# Redesigning a nanobody against a DUF2007 protein

The target is a DUF2007 domain-containing protein from Candidatus Lloydbacteria, possibly a single domain of it. The site is a mostly helical surface with adjoining loops.

Target sequence: MASRIKFFRHRDQMEETQRYLNMHGIKCFTRERSPSTVSTNEELFGFDLFILRDEDVDTAKEMLEYEFGGDWGERVA

Starting nanobody: QVQLQESGGGLVQPGGSLRLSCAASGSVSSIFLVGWYRQPPGKQREWVATILRSGTLRYADSVKGRFAISRDNAKNTVYLQMNDLKPEDTAVYYCNATQRGRSSWGQGTQVTVSS

Folding the sequences together gives this model.
Amino acid sequence: MASRIKFFRHRDQMEETQRYLNMHGIKCFTRERSPSTVSTNEELFGFDLFILRDEDVDTAKEMLEYEFGGDWGERVA
Amino acid sequence: QVQLQESGGGLVQPGGSLRLSCAASGSVSSIFLVGWYRQPPGKQREWVATILRSGTLRYADSVKGRFAISRDNAKNTVYLQMNDLKPEDTAVYYCNATQRGRSSWGQGTQVTVSS
């Protein structure tokens, strides 16, 4: 089951994050939110990052914090 | 700077075992994870296993239950115990130490599994 753990407004930030996680064996994918897919005025355009396996979620968060800091991307509610 | 040296590779029959070592020197206190990777003949390098500073261990599905990663902090050395080796495990094995914003690779050690 895939878990959404981050949101990125910028493609380059999203791609760097995905590349880093994949390099270290964390299976992940992203999904774009665009004008054709947002459902409310409060949604932001950008990219959701999903971790494919639940057992990788805590590790992925730890790795992102060590590499990029706690404010890299936006936490998903 | 961190310098890494792999050792322990060799020729082994299917079903055999090897233990690889990755000895780290230099600025080792900032390393937050060490990974083992392998490059089979004619293929891209692929991830095998990781140990985080926190002690968390992760393995690729292809090696789960056969390989075990461990660490000796007193020697600044990470090990990869490889059991029940198969011909498809044949590769050059590399370790990688990751610090914020950079990583360091060793030179590799050859593992050959052949009957």

Structures and binding outcomes alike are computed, not measured. Numbering is sequential along each chain and follows no antibody scheme.

On one side of the site, binder framework residues Tyr37, Trp47 and Trp105 cover target Met23, His24 and Gly25. On the other, the binder's CDR loops meet target Ile26, Thr59, Met63 and Tyr66 and the acidic Asp56, Glu62 and Glu67. Each mutant is made from the running best, initially the starting nanobody.

## Mutant 1

Q: Suppose someone swaps in Ser54Arg, Arg58Ser and Thr98Val. Would that upgrade predicted binding?

A: No, it is a large predicted downgrade. Binder Arg58 normally forms a salt bridge with target Asp56 and hydrogen bonds to the His24 and Gly25 backbone, while binder Ser54 bonds to target Glu62. The mutant has no reliable modelled placement. Serine probably lacks arginine's reach, though any of the three replacements could contribute.

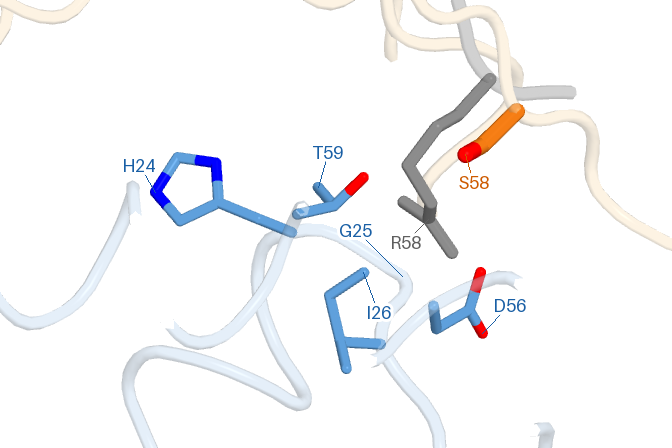
Arg58Ser beside target His24, Gly25 and Asp56, with the old side chain gray, the new one orange and target residues blue. The close-ups each come from a single predicted structure, whose polar contacts are dashed; the text counts only contacts that most of the models share.

## Mutant 2

Q: Where does the mutant with Thr98Asn and Gln99Glu land relative to the running best?

A: Above it, in the prediction. In CDR3, Thr98 only grazes the target, whereas Asn98 hydrogen bonds to target Glu67, plausibly because its amide donor reaches farther. Binder position 99 makes little contact before or after. Neither replacement is tested alone, and both carry forward.

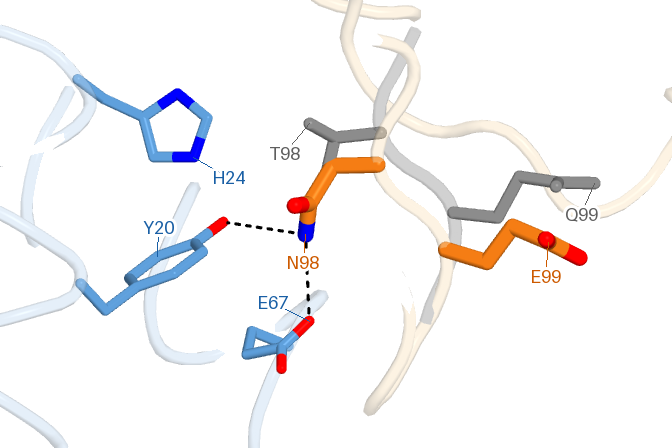
Thr98Asn and Gln99Glu beside target Tyr20, His24 and Glu67.

## Mutant 3

Q: Do Phe32Leu, Arg58Thr and Arg102Tyr compromise binding?

A: Yes, predicted binding is badly compromised. Binder Phe32, in CDR1, ordinarily rests against target Tyr66 and Glu67, while binder Arg102 is peripheral. No convincing complex emerges, perhaps because the aromatic ring at 32 and the salt bridge from 58 disappear together.

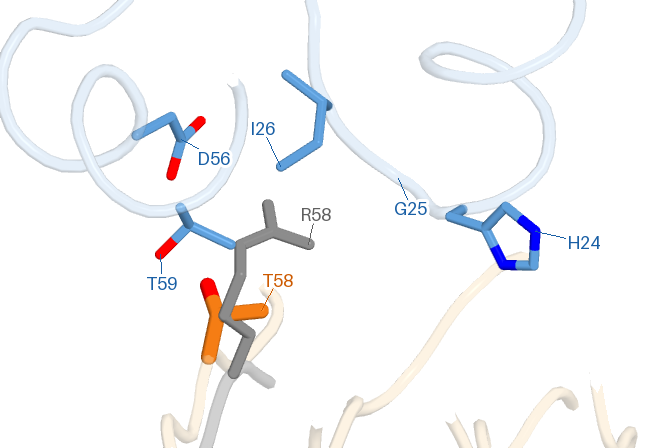
Arg58Thr beside target His24, Ile26 and Asp56.

## Mutant 4

Q: Would swapping in Leu52Tyr, Asn96His and Gly101Asp be an upgrade?

A: No, a steep downgrade is predicted. Beforehand, binder Leu52 lies against target Thr59 and Glu62, binder Asn96 skims the surface, and the Gly101 backbone in CDR3 bonds to target Glu67. The new contacts are uncertain, but an aspartate near that glutamate may be repelled or may restrict the loop.

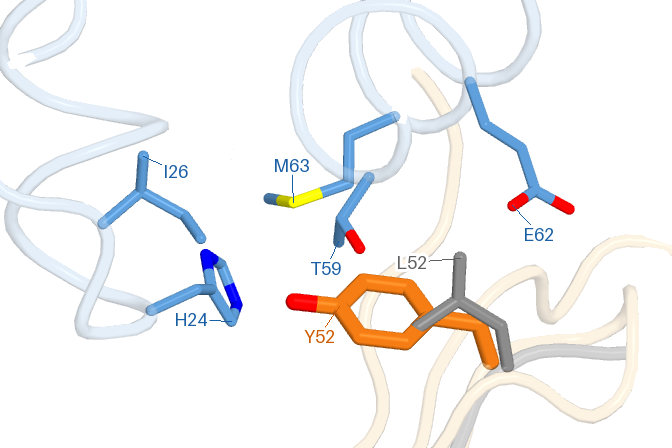
Leu52Tyr beside target Thr59, Glu62 and Met63.

## Mutant 5

Q: Where do Phe32Arg and Ser54Tyr leave the design relative to the running best?

A: Far below it, as computed. They remove the ring against target Tyr66 and the small hydrogen-bonding partner of target Glu62, and the binder cannot be placed reliably. Adding positive charge near an acidic helix apparently does not compensate.

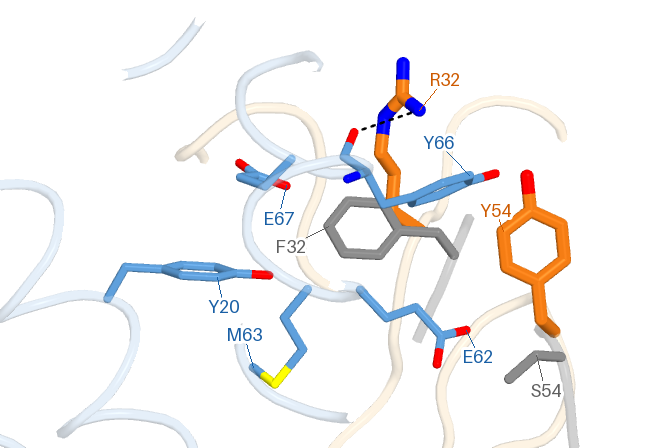
Phe32Arg and Ser54Tyr beside target Glu62, Tyr66 and Glu67.

## Mutant 6

Q: Do Phe32Tyr and Ser103Asn compromise binding?

A: They don't; they are predicted to strengthen it. Binder Tyr32 keeps phenylalanine's packing against target Tyr66 and Glu67 and adds hydrogen bonds to target Tyr20 and Glu67. Binder position 103 still only brushes target Met23, and binder Leu52 loses contact with target Thr59. The added hydroxyl is a plausible cause, though it is not isolated. Both replacements carry forward.

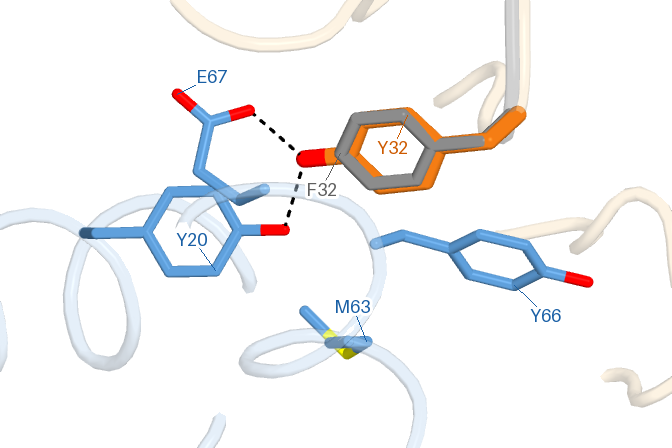
Phe32Tyr beside target Tyr20, Tyr66 and Glu67.

## Mutant 7

Q: Suppose Tyr32Phe and Ser54Leu go in. Is that an upgrade?

A: No, it is a predicted downgrade. Binder Phe32 lies against target Met63 and Tyr66 without tyrosine's hydrogen bonds, and leucine cannot reproduce serine's bond to target Glu62. Binder Asn98 gains contacts with target Tyr20 and His24, seemingly not enough to offset these losses.

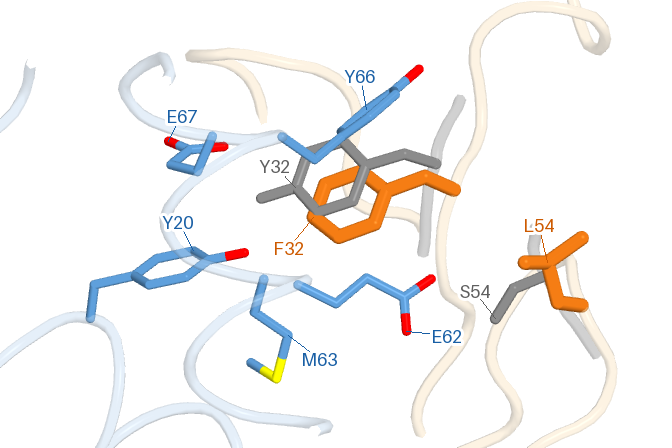
Tyr32Phe and Ser54Leu beside target Tyr20, Glu62 and Tyr66.

## Mutant 8

Q: Where does the mutant with Tyr32Arg and Glu99Asn land?

A: Far below the running best in predicted binding. Binder Arg32 still meets target Tyr66 but loses the bonds to target Tyr20 and Glu67, forming no salt bridge instead. Binder position 99 stays marginal. Despite contacts gained elsewhere in CDR3, flexible arginine seems a poor substitute for the ring.

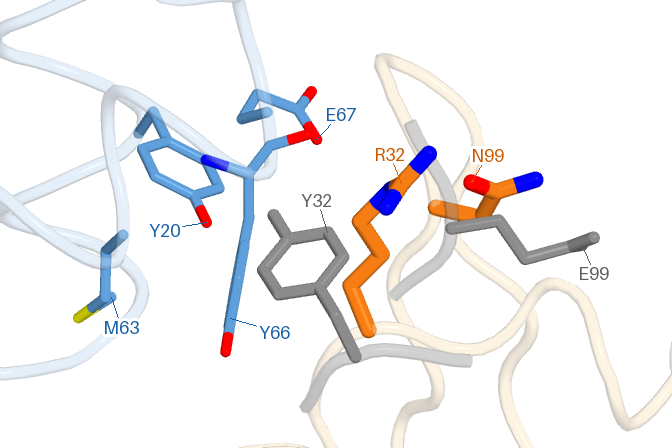
Tyr32Arg and Glu99Asn beside target Tyr20, Tyr66 and Glu67.

## Mutant 9

Q: Is binding compromised by Ser54Arg and Asn96Trp?

A: Yes, severely, according to the prediction. The serine that bonds to target Glu62 and the asparagine that grazes target Met23 and His24 both give way to much larger residues. Crowding is plausible, but there is no dependable structure to confirm it.

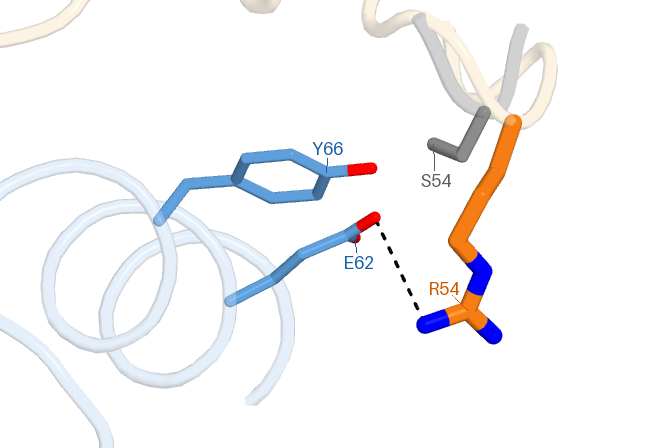
Ser54Arg beside target Glu62 and Tyr66.

## Mutant 10

Q: Suppose the binder receives Arg53Ile and Arg58Tyr. Would that be an upgrade?

A: No, it is a large computed downgrade. In CDR2, Ile53 turns a faint contact with target Tyr66 into packing. Binder Tyr58 also packs broadly and keeps a bond to the target His24 backbone, but loses the Gly25 bond and Asp56 salt bridge. Extra nonpolar contact apparently cannot replace those polar interactions.

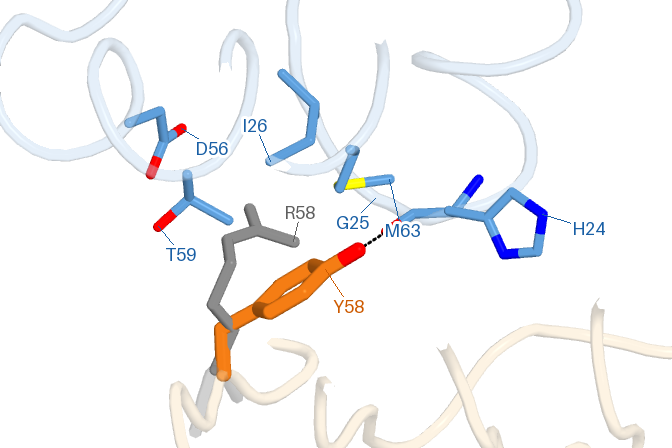
Arg58Tyr beside target His24, Gly25, Ile26 and Asp56.

## Mutant 11

Q: Where do Leu33Ile and Arg100Leu place the design against the running best?

A: Far below it, as modelled. In CDR1, Ile33 touches target His24 and Met63 just as leucine does. Binder Arg100 lies along target Glu67 and bonds to the Phe68 backbone, whereas Leu100 scarcely reaches target Tyr66. That loss is the likelier cause, although altered branching at 33 may matter.

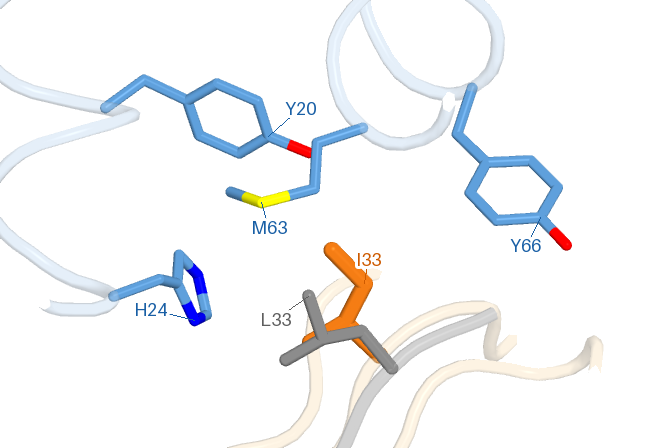
Leu33Ile beside target His24 and Met63.

## Mutant 12

Q: Do Tyr32Trp, Asn98Lys and Arg100His compromise binding?

A: Yes, expected binding drops sharply. In the running best, binder Tyr32 and Arg100 both engage target Glu67, which binder Asn98 now only grazes. The mutant yields no trustworthy complex, so contacts cannot show which replacement is responsible.

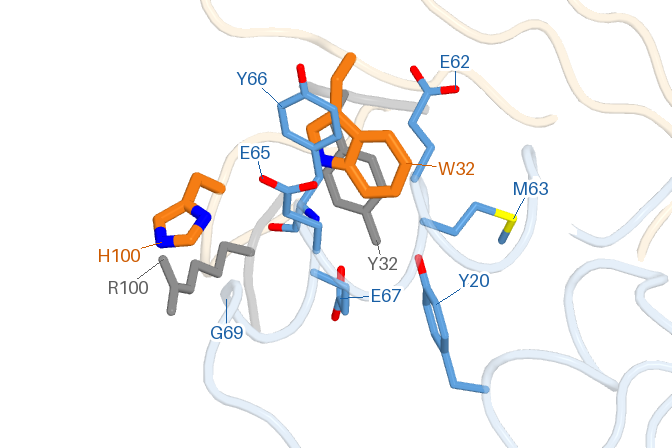
Tyr32Trp and Arg100His beside target Tyr20, Tyr66 and Glu67.

## Mutant 13

Q: Would introducing Thr50Leu and Glu99Tyr upgrade binding?

A: No, the prediction is a downgrade. In CDR2, Leu50 presses against target His24, which threonine hardly touches, while binder position 99 remains peripheral. Binder Thr56 gains contact with target Thr59, but binder Arg58 loses its hold on target His24, Gly25 and Ile26. The bulkier leucine may displace a useful neighbour.

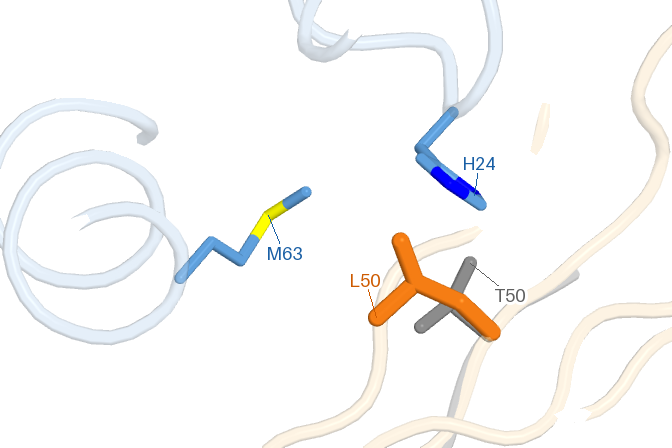
Thr50Leu beside target His24 and Met63.

## Mutant 14

Q: Where does the mutant with Tyr32Phe and Ser54Phe land?

A: Far below the running best, by prediction. Both positions lose their hydrogen bonds, and binder Leu52 parts from target Glu62 and Met63, although binder Asn98 gains contacts. This differs from mutant 7 only at 54, suggesting that a ring there is more disruptive than leucine.

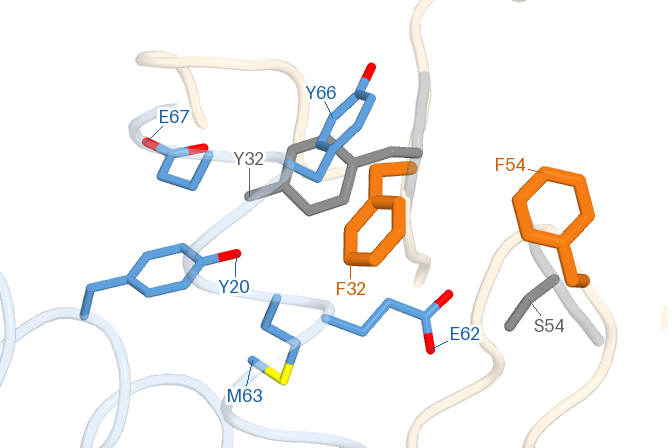
Tyr32Phe and Ser54Phe beside target Glu62, Met63 and Tyr66.

## Mutant 15

Q: Is binding compromised by Leu33Thr, Ser54Tyr and Asn98Ser?

A: Yes, the predicted loss is large. Threonine offers less nonpolar surface than the leucine against target His24 and Met63, tyrosine adds bulk where serine bonds to target Glu62, and the lightly engaged binder position 98 shortens. With no credible placement, each remains only a possible cause.

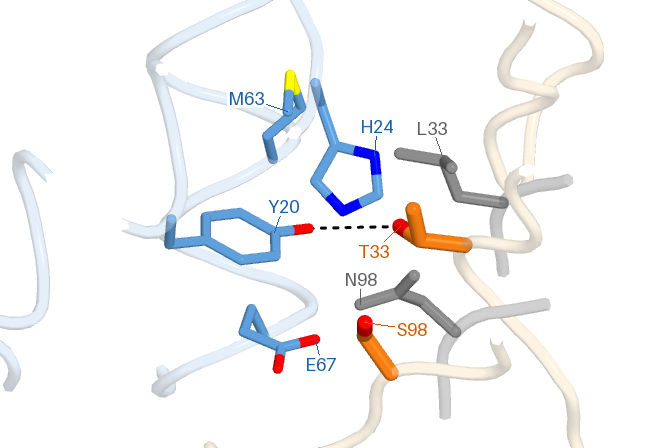
Leu33Thr and Asn98Ser beside target Tyr20, His24 and Met63.

## Mutant 16

Q: Suppose someone swaps in Tyr32Phe, Arg58Gln and Arg102Gly. Is that an upgrade?

A: No, it is a major predicted downgrade. Binder Phe32 packs without tyrosine's hydrogen bonds, neutral Gln58 only skims target Asp56, and binder position 102 stays marginal. A new salt bridge from binder Asp61 to target Lys27 apparently cannot make up for the polar contacts lost.

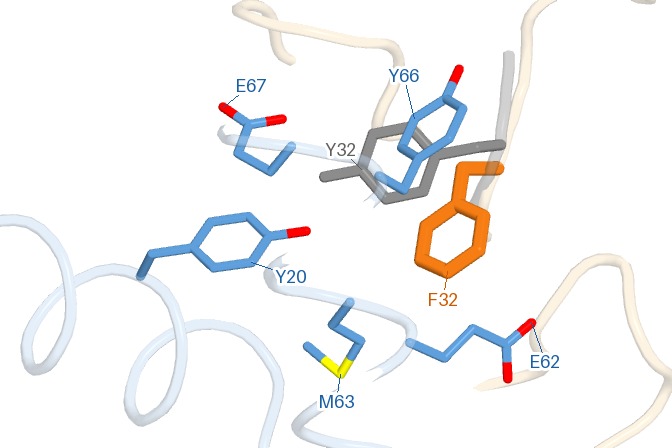
Tyr32Phe beside target Glu62, Met63 and Tyr66.

## Mutant 17

Q: Where does the mutant with Leu52Trp, Leu57Ile and Asn98His land?

A: Above the running best, as computed. Binder Leu52 touches target Glu62 and Met63, whereas the broader Trp52 spans target Ile26, Thr59 and Met63. Unlike the loosely engaged asparagine, binder His98 rests against target Tyr20 and His24 and bonds to Glu67. Binder position 57 makes no lasting contact either way.

Elsewhere, binder Thr50 and Arg58 gain bonds to the target backbone, while binder Tyr32 loses its hydrogen bonds. The two new rings plausibly fill the surface better, but their contributions cannot be separated. All three replacements carry forward.

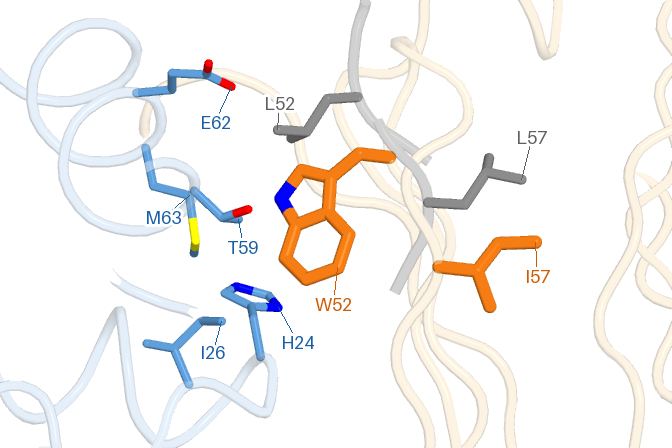
Leu52Trp and Leu57Ile beside target Ile26, Thr59 and Met63.

## Mutant 18

Q: Do Tyr32Phe, His98Thr and Glu99Gln compromise binding?

A: Yes, modelled binding suffers greatly. Restoring these starting residues leaves no reliable complex. Threonine probably cannot match histidine's reach to target Tyr20, His24 and Glu67. Binder Tyr32 only packs at this stage and Glu99 is peripheral, but their replacements may also matter.

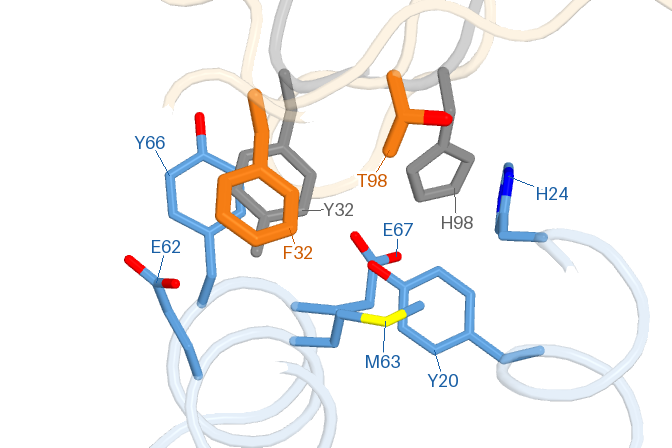
Tyr32Phe and His98Thr beside target Tyr20, His24, Tyr66 and Glu67.

## The overall best

Mutant 17 is the overall best, predicted to bind far better than the start, with a confidently modelled interface. It carries Phe32Tyr, Leu52Trp, Leu57Ile, Thr98His, Gln99Glu and Ser103Asn.

Final sequence: QVQLQESGGGLVQPGGSLRLSCAASGSVSSIYLVGWYRQPPGKQREWVATIWRSGTIRYADSVKGRFAISRDNAKNTVYLQMNDLKPEDTAVYYCNAHERGRNSWGQGTQVTVSS

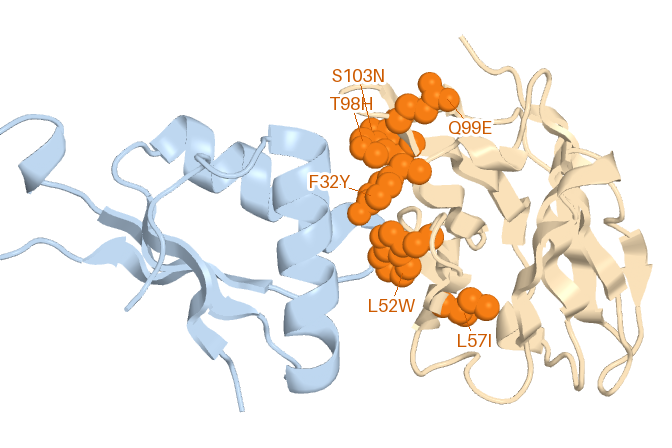
The final complex, with the target pale blue, the binder pale orange and side chains that differ from the start as orange spheres.

## What this target wants

Because replacements always come in groups, these preferences are inferences. The predictions favor rings at three binder positions: tyrosine at 32 against target Met63 and Tyr66, tryptophan at 52 across target Ile26, Thr59 and Met63, and histidine at 98, which combines packing with a hydrogen bond to target Glu67.

They also favor keeping binder Arg58, whose length and charge suit target Asp56, binder Leu33 against target His24, and binder Arg100 and Gly101 along target Tyr66 and Glu67. The framework aromatics Tyr37, Trp47 and Trp105 still cover target Met23 to Gly25, though no mutant tests them.

The predictions disfavor replacing binder Arg58, putting arginine or leucine at 32, or enlarging 54 and 96: every such mutant falls behind, even though neither Ser54 nor Asn96 is a main contact in the final complex. Added bulk seems best avoided where it costs polar contacts, as with leucine at binder position 50 and tyrosine at 58.